# Mutating a minibinder against a bAvd-like domain-containing protein

The target is a bacterial bAvd-like domain-containing protein.

Target sequence: MSSGSIPTVYVQWETFLHWLLDRTEGFPKRLRFTLTSRIDNRALDVFERLVEARYSRDKINLLSAINRDLEILRLLLRIAHDRRALDHRAFDHATVQIDTTGRMIGGWLRQQRQRSNTR

Starting minibinder sequence: PLPGETPGERRDRIYDELLRLARRQAYYAELLIEALDRGDPPEVIDAINDILLEILAEDRRVMAS

Co-folded model of the target and the binder:
């Protein structure tokens, strides 16, 4: 019994996560223990929460936390771009991937709230 | 990498292709959300998900090229 939308967002984030970790590995050393670690930890937190959300009864709270993590990640990546740790093309790719994930999470969240309302 | 391709040309080619795939991905992700909101039959949902999964598979192939 699989939900078509839920597995897709997991595969999408896993694919993006591999790309992102490769990019942050190349960040300047002066950023590694501040900006880099914050970006990596946020992206990993999203991945872990997606896995947990598949099996948890607390899906609404987990999905809401993912939305907050995505917003923070957008801001951190913009800072990375402003500091030239990400070039323009990498930043565009990351922005689209995060936005697409956010739309999928928003759809999943709406679905969960509808189920909660109808019991 | 392609024959005769410089590292800079490879980087540009990969990001051009990743951007094209990302735009398609965003389009079909929106279709998926709309289909879920309408309550479309499972076969419609599955068809859109199959397209998204194929785009993601191509994304991984491009990153490895």
């Amino acid at each position: 019994m699989s939900s078509g939308s839920i597995p897709t967002v997991y595969v999408q984030w896993e694919t993006f996560l591999h790309w992102l970790l490769d990019r942050t590995e190349g960040f300047p050393k002066r950023l590694r223990f501040t900006l880099t670690s914050r970006i990596d930890n946020r992206a990993l937190d999203v991945f872990e929460r997606l896995v947990e959300a598949r099996y948890s009864r607390d899906k609404i709270n987990l999905l809401s936390a993912i939305n907050r993590d995505l917003e923070i990640l957008r801001l951190l990546l913009r800072i990375a771009h402003d500091r030239r740790a990400l070039d323009h093309r990498a930043f565009d790719h990351a922005t689209v991937q995060i936005d697409t994930t956010g739309r999928m999470i928003g759809g999943w969240l709406r679905q969960q709230r509808q189920r909660s309302n109808t019991r | 990498p392609l024959p005769g391709e410089t590292p800079g040309e490879r980087r540009d080619r990969i990001y051009d292709e990743l951007l094209r795939l990302a735009r398609r991905q965003a389009y079909y992700a929106e279709l998926l959300i709309e289909a879920l909101d309408r309550g479309d039959p499972p076969e419609v949902i599955d068809a859109i998900n199959d397209i998204l999964l194929e785009i993601l598979a191509e994304d991984r192939r491009v990153m490895a090229s």

All structures and binding effects here are predicted by computation, and none has been measured in a lab.

## Step 1: D59E

What's the binding verdict on D59E?

Prediction: Favorable, with much stronger binding. On the binder's second helix, D59 only grazes the target's T15 and Q97. Glutamate is one carbon longer and hydrogen bonds to Q97, so the extra reach probably helps. Elsewhere, binder L19 gains contact with target D92, while binder Q25 loses target T100. This design becomes the template, the base for further mutations.

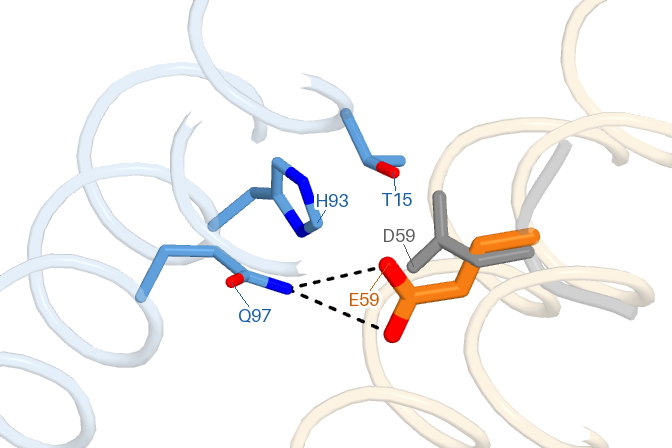
D59E beside target T15, H93 and Q97, with the old side chain in gray, the new one in orange and target residues in blue. The close-ups each come from a single predicted structure, whose polar contacts are dashed; the text follows the consensus of the predictions, so the two can differ.

## Step 2: L32T

Good or bad for binding: L32T?

Prediction: Neither good nor bad. L32, on the binder's first helix, brushes target T8 and M104, and threonine makes no lasting contact. The leucine seems to contribute little. The template keeps L32.

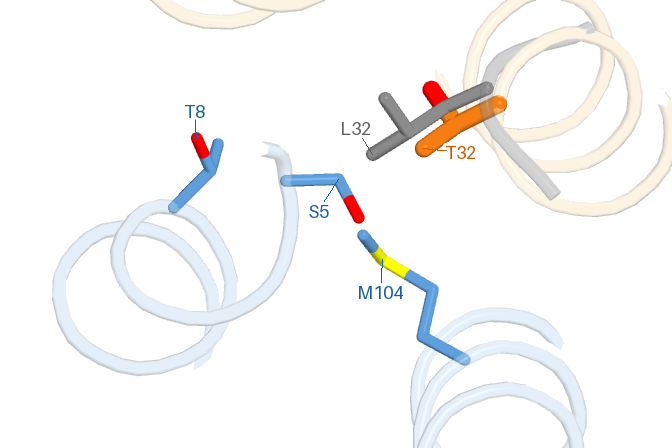
L32T with target S5, T8 and M104.

## Step 3: L56N

Does L56N weaken or strengthen the binder's grip?

Prediction: It weakens it greatly. On the second helix, L56 rests against target V11, Q12 and T15. Asparagine loses T15, and binder Q25 loses its hydrogen bond to target Q12. A polar amide is probably a poor substitute for leucine's hydrophobic surface here. L56 stays.

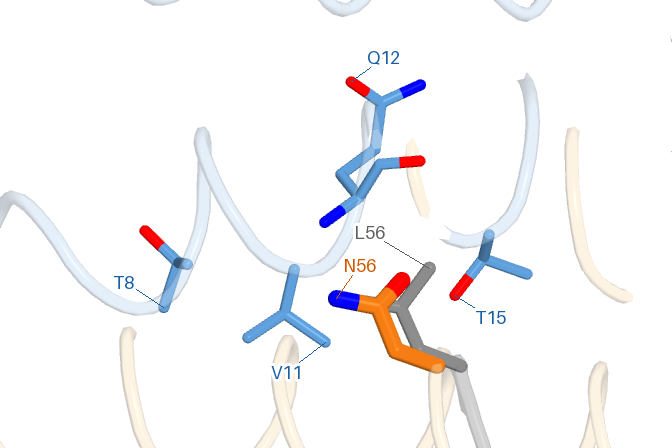
L56N with target T8, V11, Q12 and T15.

## Step 4: D16G

What's the verdict on D16G?

Prediction: Unfavorable, with weaker binding. D16 forms a salt bridge from the first helix to target R89, and glycine has no side chain to replace it. The lost charge pair is the likely cause, though glycine can also loosen a helix. D16 stays.

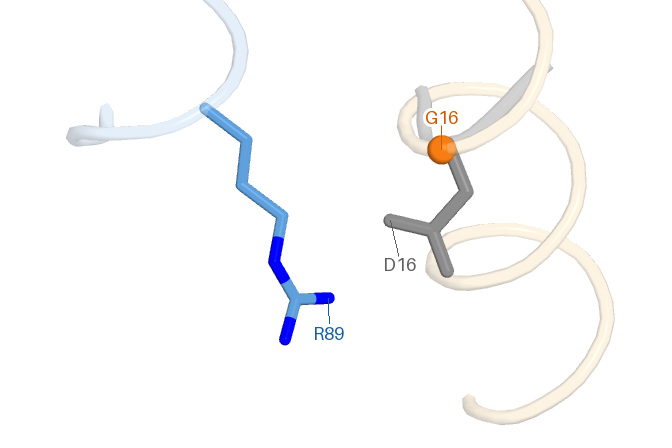
D16G with target R89.

## Step 5: Q25F+E59T

Is Q25F+E59T good or bad for binding?

Prediction: Good. On the first helix, Q25 hydrogen bonds to target Q12 and Q97, whereas phenylalanine spreads across target T8, Q12, T100 and M104. Binder T59 gives up glutamate's bond to Q97 and leans on target T15, and binder A26 gains contact with T100. Broader packing seems to outweigh the lost hydrogen bonds, though this step alone cannot divide the credit. Both mutations enter the template.

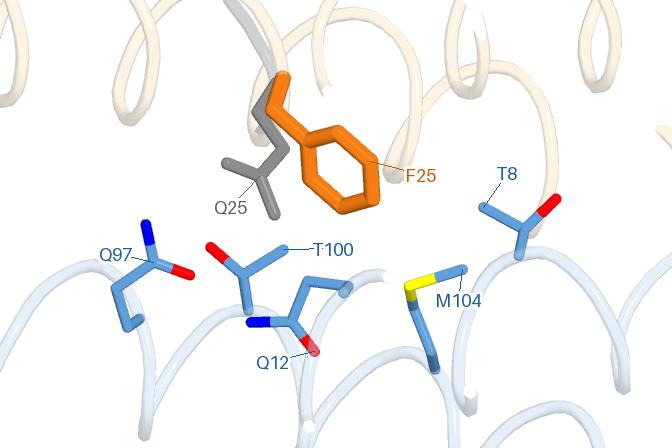
Q25F with target T8, Q12, Q97, T100 and M104.

## Step 6: D37E

Does D37E loosen or tighten the grip?

Prediction: It loosens it greatly. D37, on the first helix, forms a salt bridge with target R110. Glutamate keeps the charge, but the variant cannot be placed reliably on the target, so contacts cannot explain the drop. D37 stays.

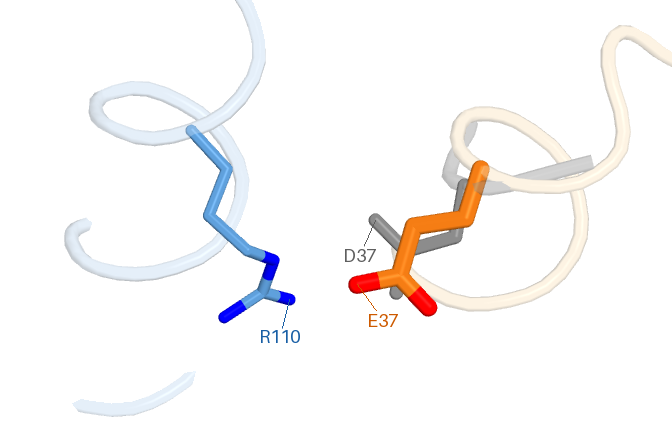
D37E with target R110, the variant overlaid on the earlier design's pose.

## Step 7: D12E+L53I

How does binding fare with D12E+L53I?

Prediction: No real change. On the first helix, E12 retains the salt bridge to target R89, though with less packing. On the second, isoleucine meets target V11 as leucine does. Both swaps preserve the basic chemistry, and neither is carried forward.

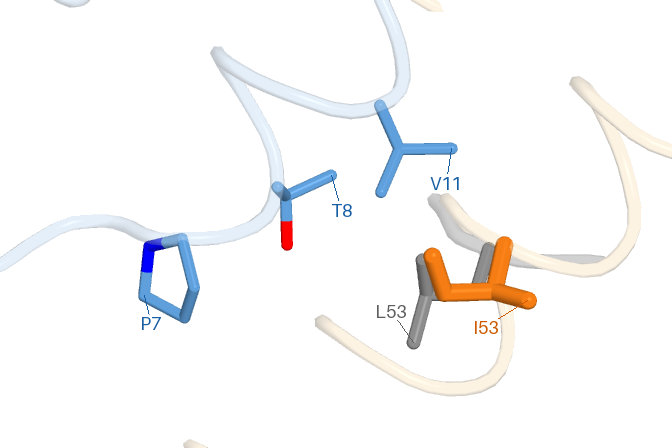
L53I with target P7, T8 and V11.

## Step 8: D12P

Good or bad for binding: D12P?

Prediction: Neither. Proline gives up D12's salt bridge and only skims target R89. That bridge appears dispensable, perhaps because binder D16 pairs with the same arginine. The template keeps D12.

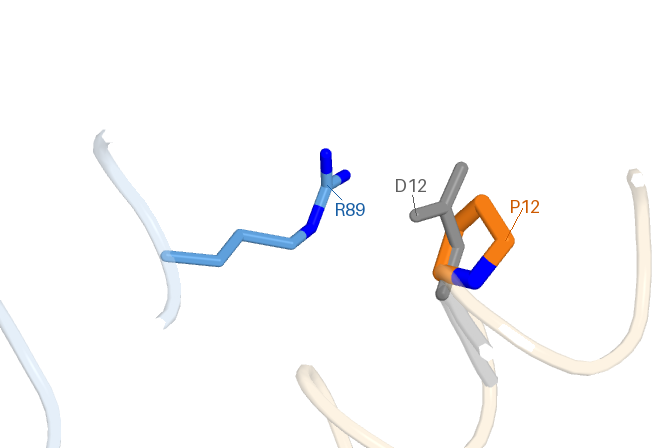
D12P with target R89.

## Step 9: F25Q

Does F25Q weaken or strengthen the hold on the target?

Prediction: It weakens it. The ring covers target T8, Q12, T100 and M104, while glutamine keeps only Q12. Binder L19 also loses target D92. Because T59 is unchanged, this reversal isolates position 25 and supports a real contribution from phenylalanine. F25 stays.

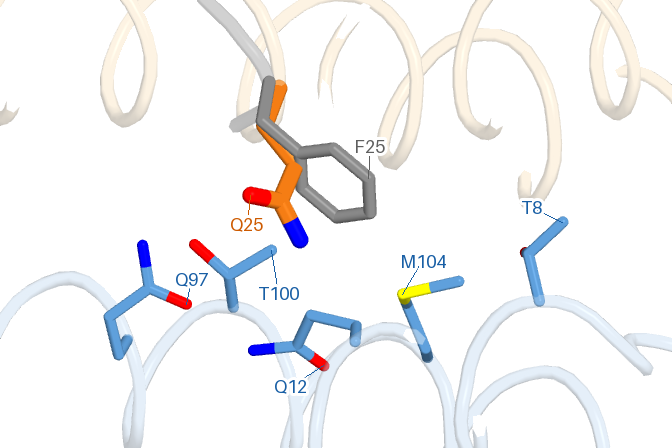
F25Q with target T8, Q12, Q97, T100 and M104.

## Step 10: L36I

What's the binding verdict on L36I?

Prediction: Indifferent. L36, on the first helix, just reaches target Q111, and isoleucine makes similarly faint contact with S5 and Q111. Binder L53 picks up target T8 without evident benefit. The template is unchanged.

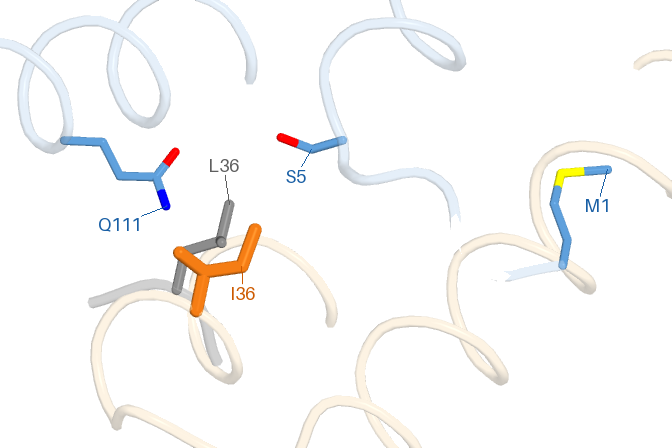
L36I with target M1, S5 and Q111.

## Step 11: Y15D

Is Y15D good or bad for binding?

Prediction: Good. On the first helix, Y15 lies against target W19, R89 and A90 and hydrogen bonds to target R23. Aspartate still touches W19, adds a hydrogen bond to it and forms a salt bridge with R23. Binder R11 and D16 also settle against target R23 and R89, respectively.

A negative charge plausibly suits this arginine-flanked patch, enough to offset having binder D12 and D15 near the target's acidic D87. Y15D joins the template.

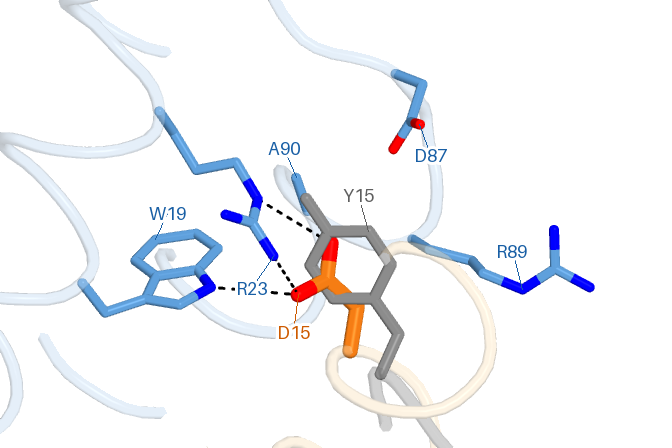
Y15D with target W19, R23, D87, R89 and A90.

## Step 12: I33V

Does I33V loosen or tighten the grip?

Prediction: Neither, the grip is essentially unchanged. I33 presses from the first helix onto target R103 and M104. The shorter valine only brushes these, along with G107 and R110, suggesting that close packing here is optional. I33 stays.

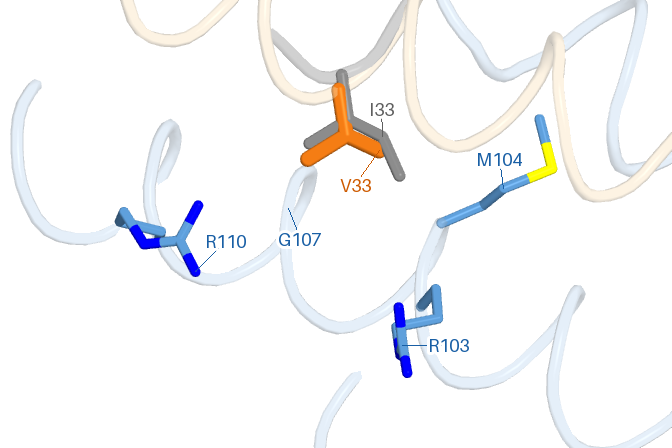
I33V with target R103, M104, G107 and R110.

## Step 13: I14W+L53H

What's the verdict on I14W+L53H?

Prediction: Unfavorable, with weaker binding. I14, on the first helix, grazes target R23, while tryptophan finds no stable partner. Histidine turns L53's light contacts into a hydrogen bond with target T8 and packing against V11. However, binder D15 loses its packing against target W19, and binder R11 sits near the like-charged target R23. Those shifts may explain the loss, but neither mutation can be blamed alone. Both are dropped.

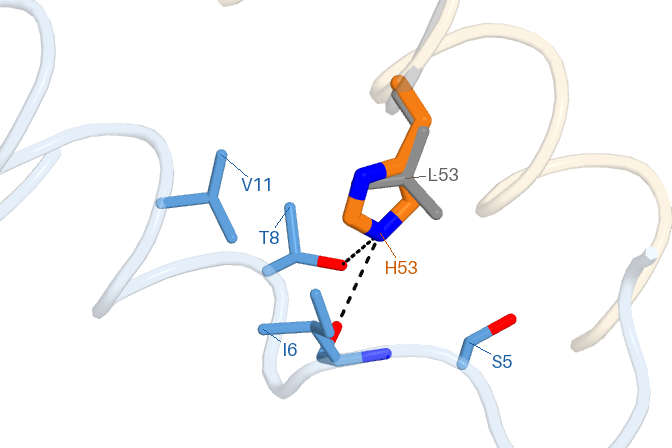
L53H with target S5, I6, T8 and V11.

## Step 14: A26R

Good or bad for binding: A26R?

Prediction: Neither good nor bad. A26, on the first helix, tucks against target T100. Arginine instead brings positive charge near target R103, and binder R23 loses target V96. These changes look unhelpful, so the contacts don't explain the tolerance. A26 stays.

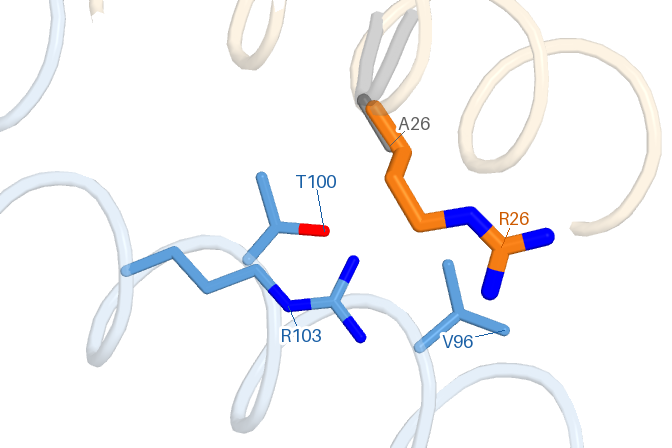
A26R with target V96, T100 and R103.

## Step 15: R11H+F25S

Does R11H+F25S weaken or strengthen the grip?

Prediction: It weakens it greatly. On the first helix, histidine loses R11's salt bridge to target D87, and serine reduces F25's broad packing to glancing contact with target Q12 and T100. Binder D15, A26 and I33 lose packing too. Losing the ring probably matters, as in step 9, but R11H's share is unknown. Neither is kept.

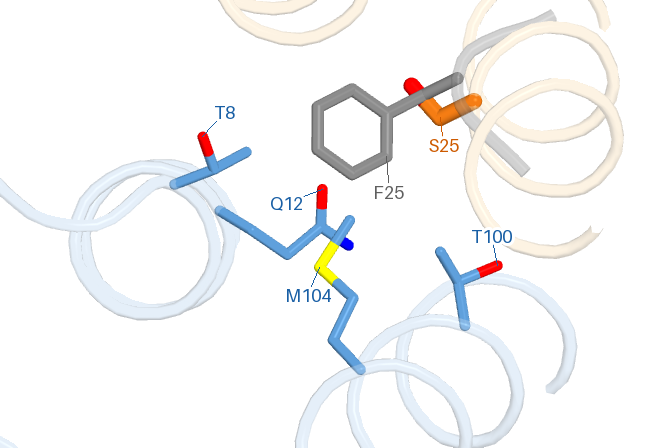
F25S with target T8, Q12, T100 and M104.

## Step 16: L52K

How does binding fare with L52K?

Prediction: Unfavorably, with much weaker binding. L52, on the second helix, sits against target T8. With lysine, the binder adopts a different pose that leaves K52 near the target's positively charged R78. The original interface probably accommodates a charge here poorly. L52 stays.

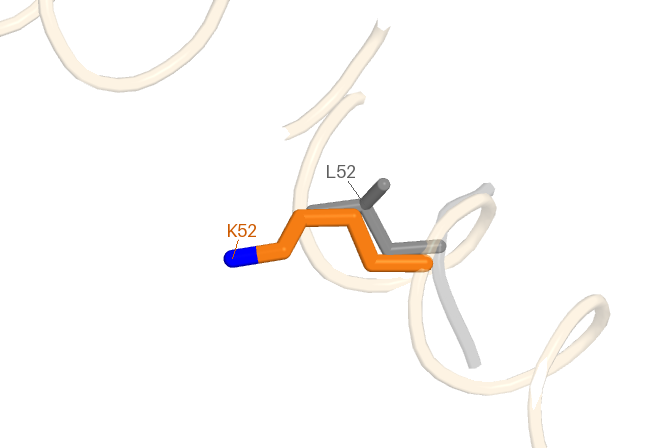
L52K with the old binder overlaid on the new pose, where no target residue is near enough to draw.

## Step 17: E30D

Is E30D good or bad for binding?

Prediction: Neither. E30, on the first helix, hardly contacts target R103, whereas aspartate forms a salt bridge with it. Binder R23 meanwhile loses target V96. The changes may cancel, or the bridge may be worth little in water. E30 stays.

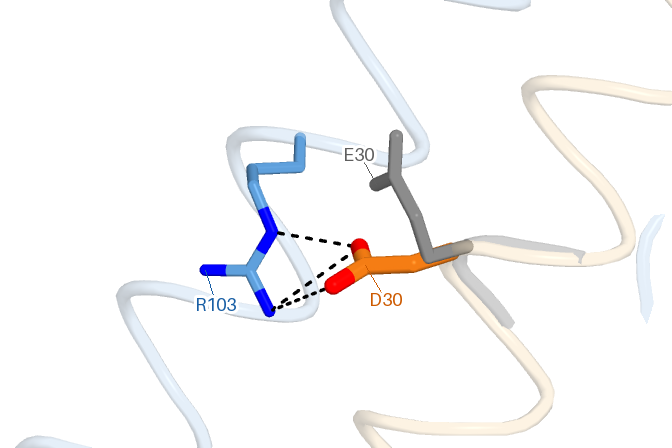
E30D with target R103.

## What this target wants from a binder

The best design is the template from step 11. It carries Y15D+Q25F+D59T relative to the start and is predicted to bind far better, with a confidently modelled interface.

Final sequence: PLPGETPGERRDRIDDELLRLARRFAYYAELLIEALDRGDPPEVIDAINDILLEILAETRRVMAS

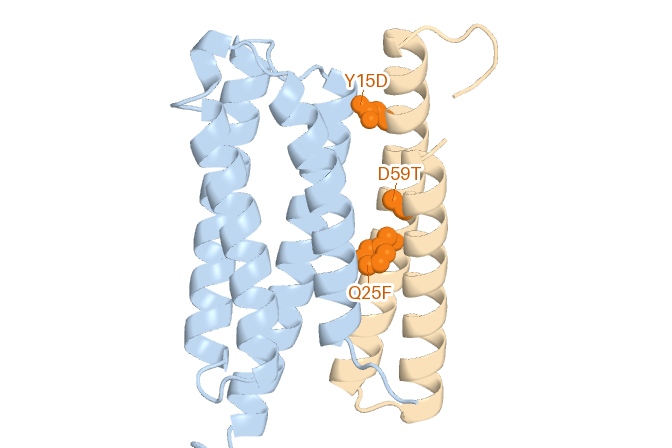
The final complex, with the target in pale blue, the binder in pale orange and side chains that differ from the start as orange spheres.

The predictions favor a hydrophobic center: phenylalanine at binder position 25 across target T8, Q12, T100 and M104, with leucines at 52 and 56 against target T8, V11 and Q12. At binder position 59, glutamate is preferred to aspartate, while threonine works alongside F25 but has no separately established benefit.

Around that center, they favor aspartates facing arginines, with binder positions 15, 16 and 37 paired to target R23, R89 and R110. Binder positions 12, 26, 30, 32, 33 and 36 tolerate the mutations tried, so not every salt bridge or contact matters.

They argue against polar or charged replacements at 25, 52 and 56, glycine at 16, and the I14W+L53H pair. Glutamate at 37 is also best avoided, although the structural reason is unclear.